How can a binder cover exposed leucines and a proline when glutamates, an arginine and a lysine lie among them? Nonpolar groups favor burial, while charged ones need water or a polar partner. This is the problem posed by a largely helical site on endoribonuclease Nob1 from a Candidatus Bathyarchaeota archaeon.

Target sequence: MGEGRVLVIDTSALIAGYEPIRERGEHYTVPEVLEELRDSMARLRLQTALETGKLKISKPDERFREEAMRVAEETGDLTALSPADLSLLALALQLREAKGEVTLLTEDYSVQNVAHRLGIEYVSLATMGISRGILWVTYCPGCRRTYEEPVPGGVCPICGTRLRRKPLKKSRVEK

Starting nanobody: EVQLVESGGGVVQPGGSLRLSCVASRITYNLKVMAWYRQTPGNQRDWLATIVDPDWSLYADSVKGRFTVSRDNAKNTVYLQMNSLRPEDTALYYCRDLYNDYWGQGTLVTVSS

Here is the predicted structure of the unmutated complex.
Amino acid sequence: MGEGRVLVIDTSALIAGYEPIRERGEHYTVPEVLEELRDSMARLRLQTALETGKLKISKPDERFREEAMRVAEETGDLTALSPADLSLLALALQLREAKGEVTLLTEDYSVQNVAHRLGIEYVSLATMGISRGILWVTYCPGCRRTYEEPVPGGVCPICGTRLRRKPLKKSRVEK
Amino acid sequence: EVQLVESGGGVVQPGGSLRLSCVASRITYNLKVMAWYRQTPGNQRDWLATIVDPDWSLYADSVKGRFTVSRDNAKNTVYLQMNSLRPEDTALYYCRDLYNDYWGQGTLVTVSS
Repeated sequence: MGEGRVLVIDTSALIAGYEPIRERGEHYTVPEVLEELRDSMARLRLQTALETGKLKISKPDERFREEAMRVAEETGDLTALSPADLSLLALALQLREAKGEVTLLTEDYSVQNVAHRLGIEYVSLATMGISRGILWVTYCPGCRRTYEEPVPGGVCPICGTRLRRKPLKKSRVEK
Repeated sequence: EVQLVESGGGVVQPGGSLRLSCVASRITYNLKVMAWYRQTPGNQRDWLATIVDPDWSLYADSVKGRFTVSRDNAKNTVYLQMNSLRPEDTALYYCRDLYNDYWGQGTLVTVSS
């Protein structure tokens, strides 16, 4: 049944306007996301979800974190992953073992690369159909180019710098 | 190795107040994401509150408005102020470093009618 869906939520999803209270399924995140989150609206979304019980904070077992690190080293992504990223991947592994199907909601290419190698399903906000008026772009910090579409491989085709995702500044937009 | 030590538990009448403390054993230990839980016999530990920084604290519905979590970084201490206590608040109370996954030993709170 669709009610058994398990979602692991990263910082970028909260910043982009994802509201777990409006979505089906069990929602999880890691303490590192709380530690790094500074955006006031994202904090409010997280707080509302936690206080109502829609979202849970879970610290993954170290063996899953070690597995995520090993795979990230194999893909070449390890240095691009934050402590929160590693914990989110580890939590996804742990929840898949305990509960079956797990989806990791993330905009970060390095997280997506590692999740792909681990066989963990991942989705972006665009794939989730979220229409909060926040437009995410792919950004090269090396040459400052921006890309409206995902770039295969996660590196800038011009300068080779690892790409990042960032929100565009926008007034509220209805879709 | 870091040790979290809870204190401040005891016996209190319904409607009373208690303040729990959680102290980290090392002054240099960084209290990033700290939480309070409680446990009654035969049950799992229930989440009560989390504090990330002085301006961001979160509460379970069961204690919101009655309990306040706070921190004093200079003393490496997290507090749980418990007001309007009820007999159902009787439990063993734990602090937990969510970031590094350490638990304290627990301190007992008894609210006797």

The structures are computed and every binding effect is a prediction, not a measurement. Numbering runs sequentially along each chain rather than following an antibody scheme. All changes are in the binder, and each trial starts from the reference, the best design so far.

Trial 1. Binder D53, in CDR2, has no steady target contact. Is D to T at position 53 a gain, a loss or neutral for binding?

Prediction: A large loss. The variant cannot be placed reliably on the target, which the starting contacts do not explain.

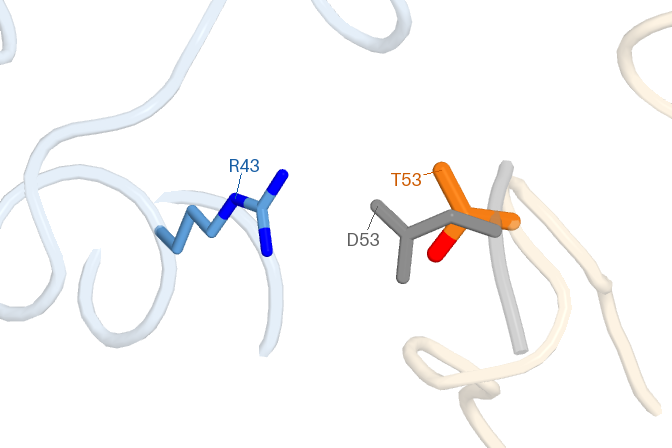
D to T at position 53 near target R43, with the old side chain gray, the new one orange and target residues blue. Each close-up shows one of several predicted models, with close polar atoms joined by dashes; some don't hold up in repeat predictions, and the text doesn't count them.

Trial 2. L58, in CDR2, rests against target Q47 and L50. Which way does affinity move with L to M at position 58?

Prediction: Upward. M58 keeps both contacts and adds target E51. Binder V33 gains target L34, and binder S57 gains a backbone hydrogen bond with target Q47. The longer, flexible methionine probably fits this helix better. This variant becomes the reference.

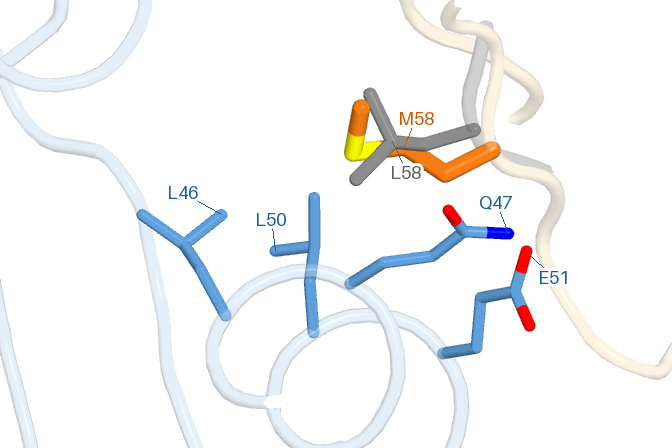
L to M at position 58, with target L46, Q47, L50 and E51.

Trial 3. W56, in CDR2, covers target L34, R43 and L46 and hydrogen-bonds to Q47. Can you make W to Q at position 56 without losing binding?

Prediction: No, binding likely drops sharply. No convincing complex emerges. Glutamine can hydrogen-bond, but presumably cannot replace a broad ring over two leucines.

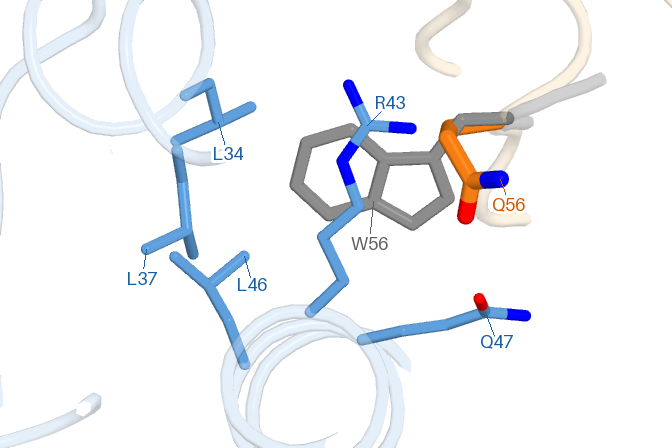
W to Q at position 56, overlaid on the reference pose near target L34, R43 and L46.

Trial 4. S57, in CDR2, has a backbone hydrogen bond with target Q47. Is S to I at position 57 affinity-enhancing, affinity-reducing or neutral?

Prediction: Affinity-reducing. Binder I57 only grazes Q47, although binder K32 gains a salt bridge to target E35 and binder W47 meets target E51. A bulkier side chain may disturb how the loop sits.

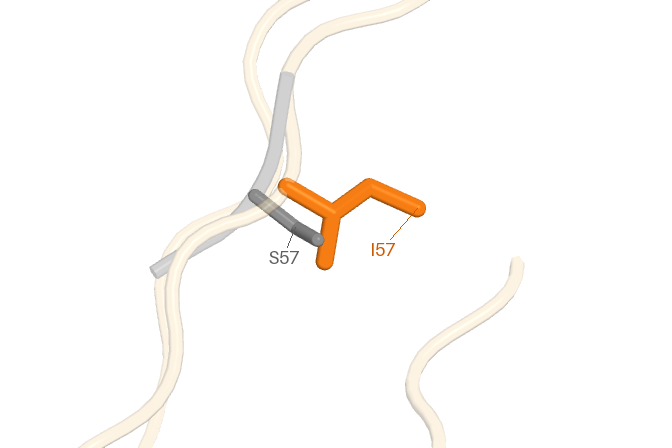
S to I at position 57.

Trial 5. In CDR3, L98 touches target P31, while Y99 touches target E32 and E35 and has a backbone hydrogen bond with K59. Does L to W at position 98 with Y to M at position 99 help, hurt or do neither?

Prediction: It hurts badly. No dependable binding arrangement appears. Crowding at 98 or losing the ring at 99 could be responsible.

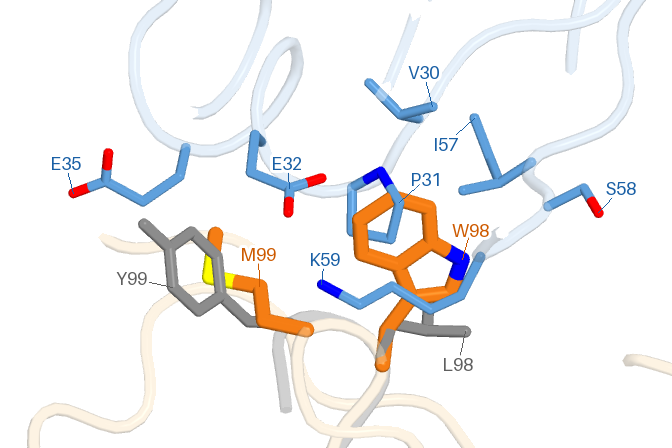
L to W at position 98 and Y to M at position 99, overlaid on the reference pose near target P31, E32 and E35.

Trial 6. K32, in CDR1, lies against target E35. Is K to Y at position 32 a gain, a loss or neutral?

Prediction: A large loss. Y32 hardly reaches E35, and the bond between binder S57 and target Q47 disappears. A flexible, positive side chain may suit this acidic neighbor better.

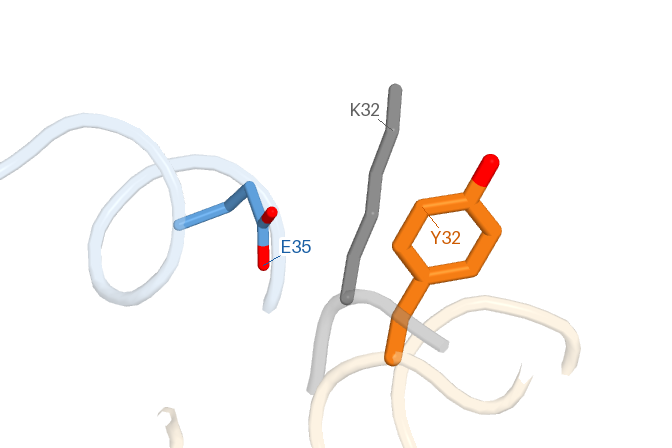
K to Y at position 32, with target E35.

Trial 7. V33, in CDR1, touches target L34 and E35, and L98 touches target P31. Where does affinity go with V to L at position 33 and L to E at position 98?

Prediction: Steeply downward. L33 meets target P31 and L34, while E98 only brushes target P31 and I57. Despite new contacts elsewhere, binder V52 and W56 lose target L34 and L46 respectively. Charge beside a nonpolar patch may be costly, as may extra bulk at 33.

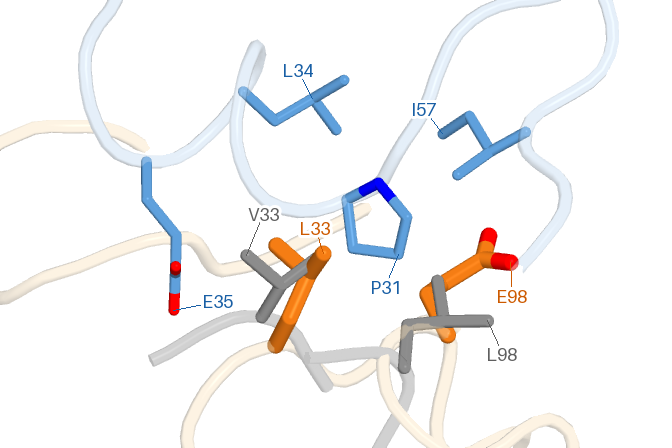
V to L at position 33 and L to E at position 98, with target P31, L34, E35 and I57.

Trial 8. M58 lies along target Q47, L50 and E51, and L98 against target P31. Can you make M to R at position 58 and L to Y at position 98 and keep binding?

Prediction: No, binding likely falls greatly. The binder finds no reliable placement. Arginine may be too polar beside target L50, but this pair cannot separate the changes.

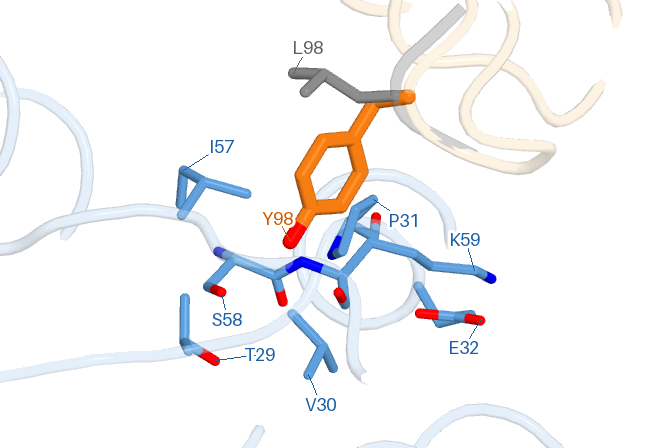
L to Y at position 98, overlaid on the reference pose near target P31 and I57.

Trial 9. Y99 touches target E32 and E35, with a backbone hydrogen bond to K59. Does Y to R at position 99 enhance, reduce or preserve affinity?

Prediction: It reduces affinity. R99 touches target P31 and forms salt bridges with both glutamates, but the K59 bond goes, as do the contacts binder V33 and S57 gained in trial 2. The salt bridges perhaps fail to repay those losses and the cost of shedding water.

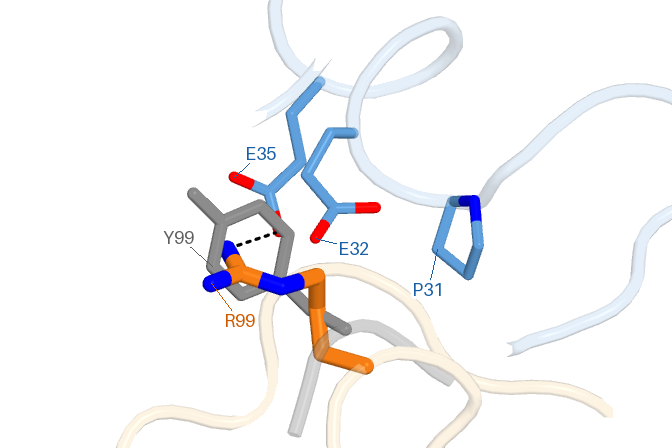
Y to R at position 99, with target P31, E32 and E35.

Trial 10. M58 contacts target Q47, L50 and E51. Does M to D at position 58 help, hurt or do neither?

Prediction: It hurts severely. No credible complex forms in the model. A short, negative side chain probably covers L50 poorly and repels E51.

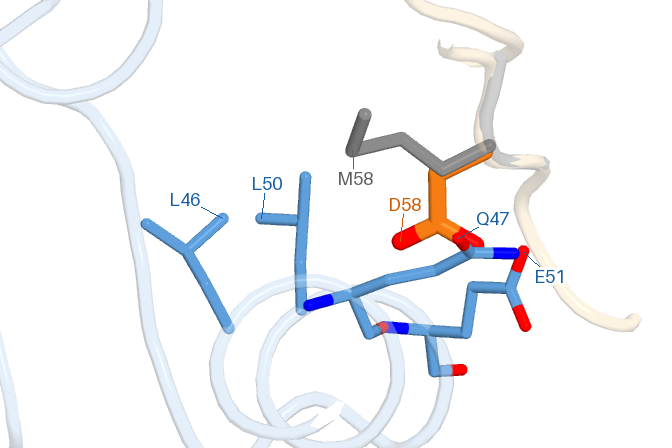
M to D at position 58, overlaid on the reference pose near target Q47, L50 and E51.

Trial 11. S57 shares a backbone hydrogen bond with target Q47. Would you label S to Y at position 57 a gain, a loss or neutral?

Prediction: A loss. The bond survives, but the reference's salt bridge between binder D53 and target R43 does not. As with isoleucine, bulk may unsettle CDR2.

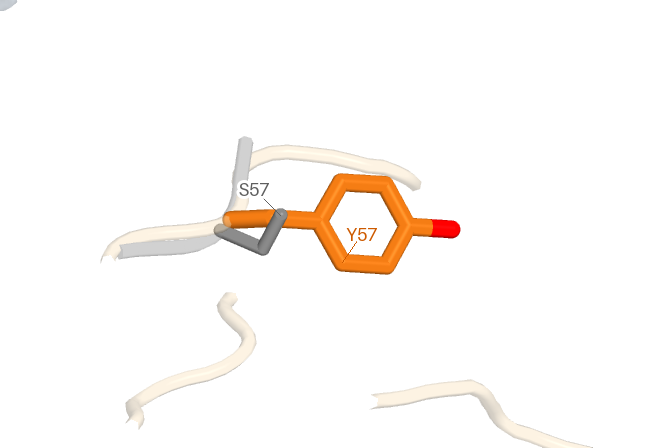
S to Y at position 57.

Trial 12. V33 touches target L34 and E35, while W56 engages target L34, R43, L46 and Q47. Which way does affinity move with V to F at position 33 and W to V at position 56?

Prediction: Far downward. The binder's placement becomes uncertain. A ring added at 33 apparently cannot make up for one removed at 56, though either change could do harm.

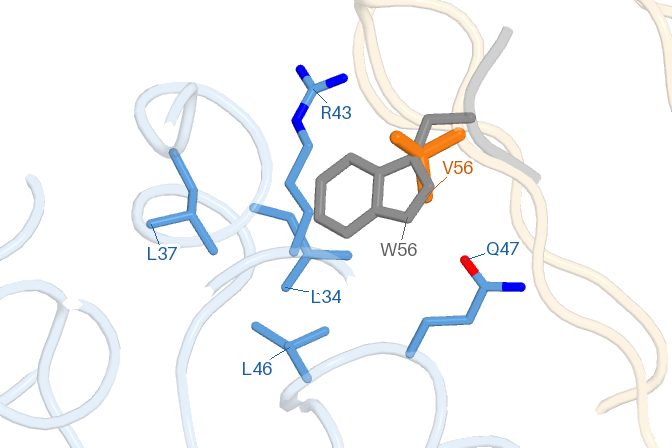
W to V at position 56, overlaid on the reference pose near target L34, R43 and L46.

Trial 13. W56 spans target L34, R43 and L46 and bonds to Q47. Can you order W to H at position 56 without worrying about binding?

Prediction: No, expect a large drop. The binder shifts, with H56 touching target E35 and hydrogen-bonding to R43, and binder D53 loses its salt bridge. The smaller, more polar ring seems unable to cover the leucines.

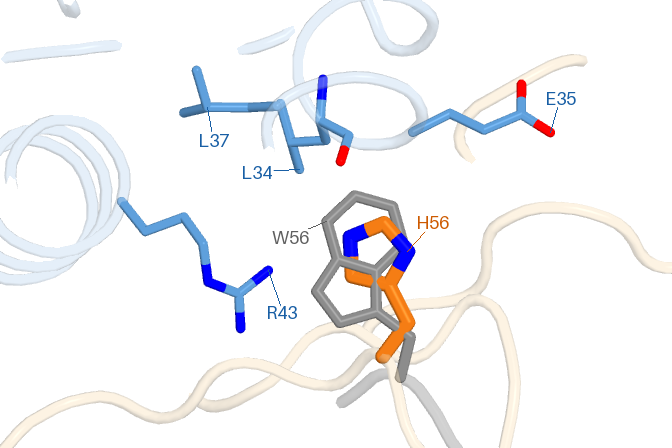
W to H at position 56 near target L34, E35 and R43, with the reference overlaid on the new pose.

Trial 14. M58 meets target Q47, L50 and E51, and Y99 meets target E32, E35 and K59. Is M to H at position 58 with Y to R at position 99 affinity-enhancing, affinity-reducing or neutral?

Prediction: Strongly affinity-reducing. No trustworthy arrangement emerges. R99 alone does less damage, suggesting that histidine adds a penalty, perhaps through poor fit against target L50.

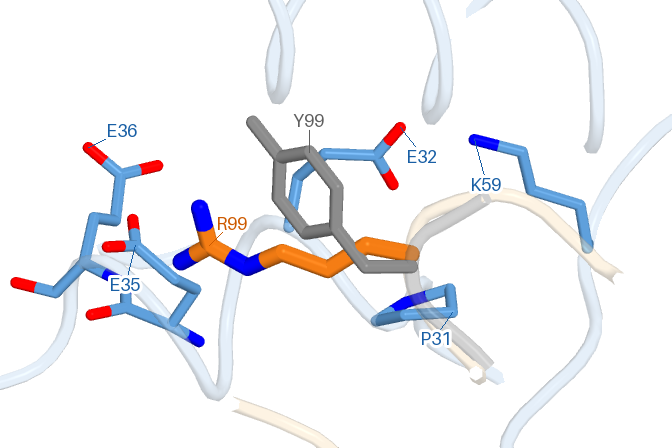
Y to R at position 99, overlaid on the reference pose near target E32, E35 and K59.

Trial 15. S57 has its backbone bond with target Q47, and D101, in CDR3, touches target K59. Does S to L at position 57 with D to Y at position 101 help, hurt or do neither?

Prediction: It hurts. L57 merely skims target Q47 and E51. Y101 still touches target K59, but binder Y99 loses its bond there. Bulk at 57 may again matter, though neither change is isolated.

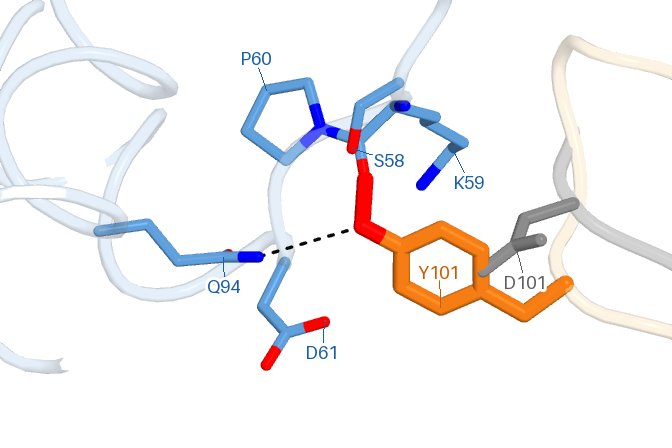
D to Y at position 101 near target K59 and D61, with the reference overlaid on the new pose.

Trial 16. W56 sits over target L34, R43 and L46, bonded to Q47. Is W to Y at position 56 a gain, a loss or neutral?

Prediction: A large loss. Y56 retains only R43, and binder D53 and S57 lose their polar links to the target. Aromatic character alone seems insufficient without tryptophan's reach.

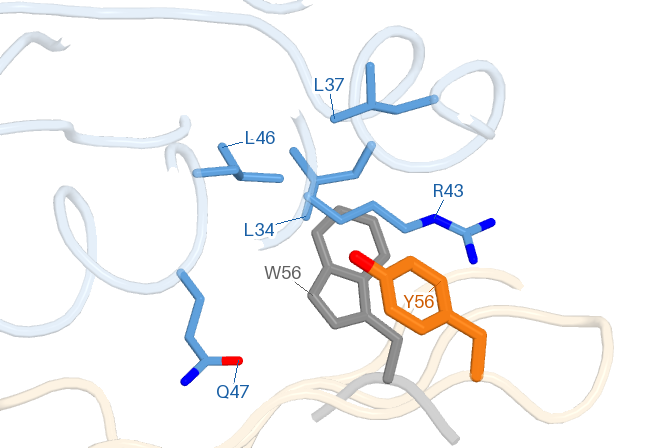
W to Y at position 56, with target L34, R43, L46 and Q47.

Trial 17. T28, in CDR1, has no steady target contact, and L98 touches target P31. Where does affinity go with T to D at position 28 and L to Y at position 98?

Prediction: Upward. D28 makes no steady contact either, while Y98 spans target P31, L34 and I57. Binder W47, W56 and M58 gain target E51, L37 and L46 respectively, although binder K32, V33 and D53 each lose a contact. Wider nonpolar coverage by tyrosine is a plausible reason, but D28 may contribute. Y98 also appears in trial 8, so its companion change seems to matter. This variant becomes the reference.

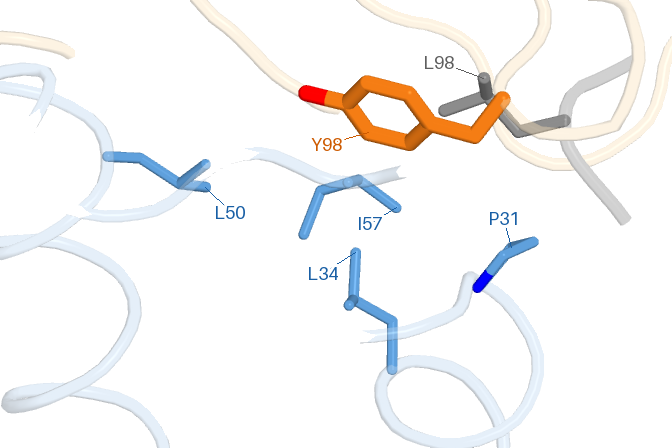
L to Y at position 98, with target P31, L34, L50 and I57.

The best design overall carries T to D at position 28, L to M at position 58 and L to Y at position 98. It is predicted to bind far better than the start, with a confidently modeled interface.

Final sequence: EVQLVESGGGVVQPGGSLRLSCVASRIDYNLKVMAWYRQTPGNQRDWLATIVDPDWSMYADSVKGRFTVSRDNAKNTVYLQMNSLRPEDTALYYCRDYYNDYWGQGTLVTVSS

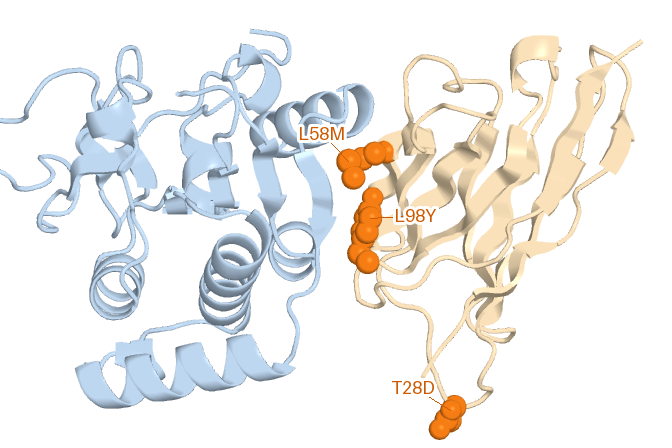
The final complex, with the target pale blue, the binder pale orange and the changed side chains as orange spheres.

The predictions favor broad, uncharged side chains over this target's nonpolar patches. In CDR2, keep tryptophan at 56 against target L34, L37 and R43, a small serine at 57, and flexible methionine at 58 along target L46, Q47 and L50. In CDR3, the favored design uses tyrosine at 98, introduced alongside D28, to cover target P31, L34 and I57, and tyrosine at 99 to pack and hydrogen-bond at target E32 and E35. Binder V33, V52 and framework W47 supply surrounding contacts.

The predictions argue against smaller residues at 56, bulk at 57, charge at 58, tyrosine at 32 and threonine at 53. They also caution against choosing by charge alone, since arginine at 99 makes two salt bridges yet lowers predicted affinity.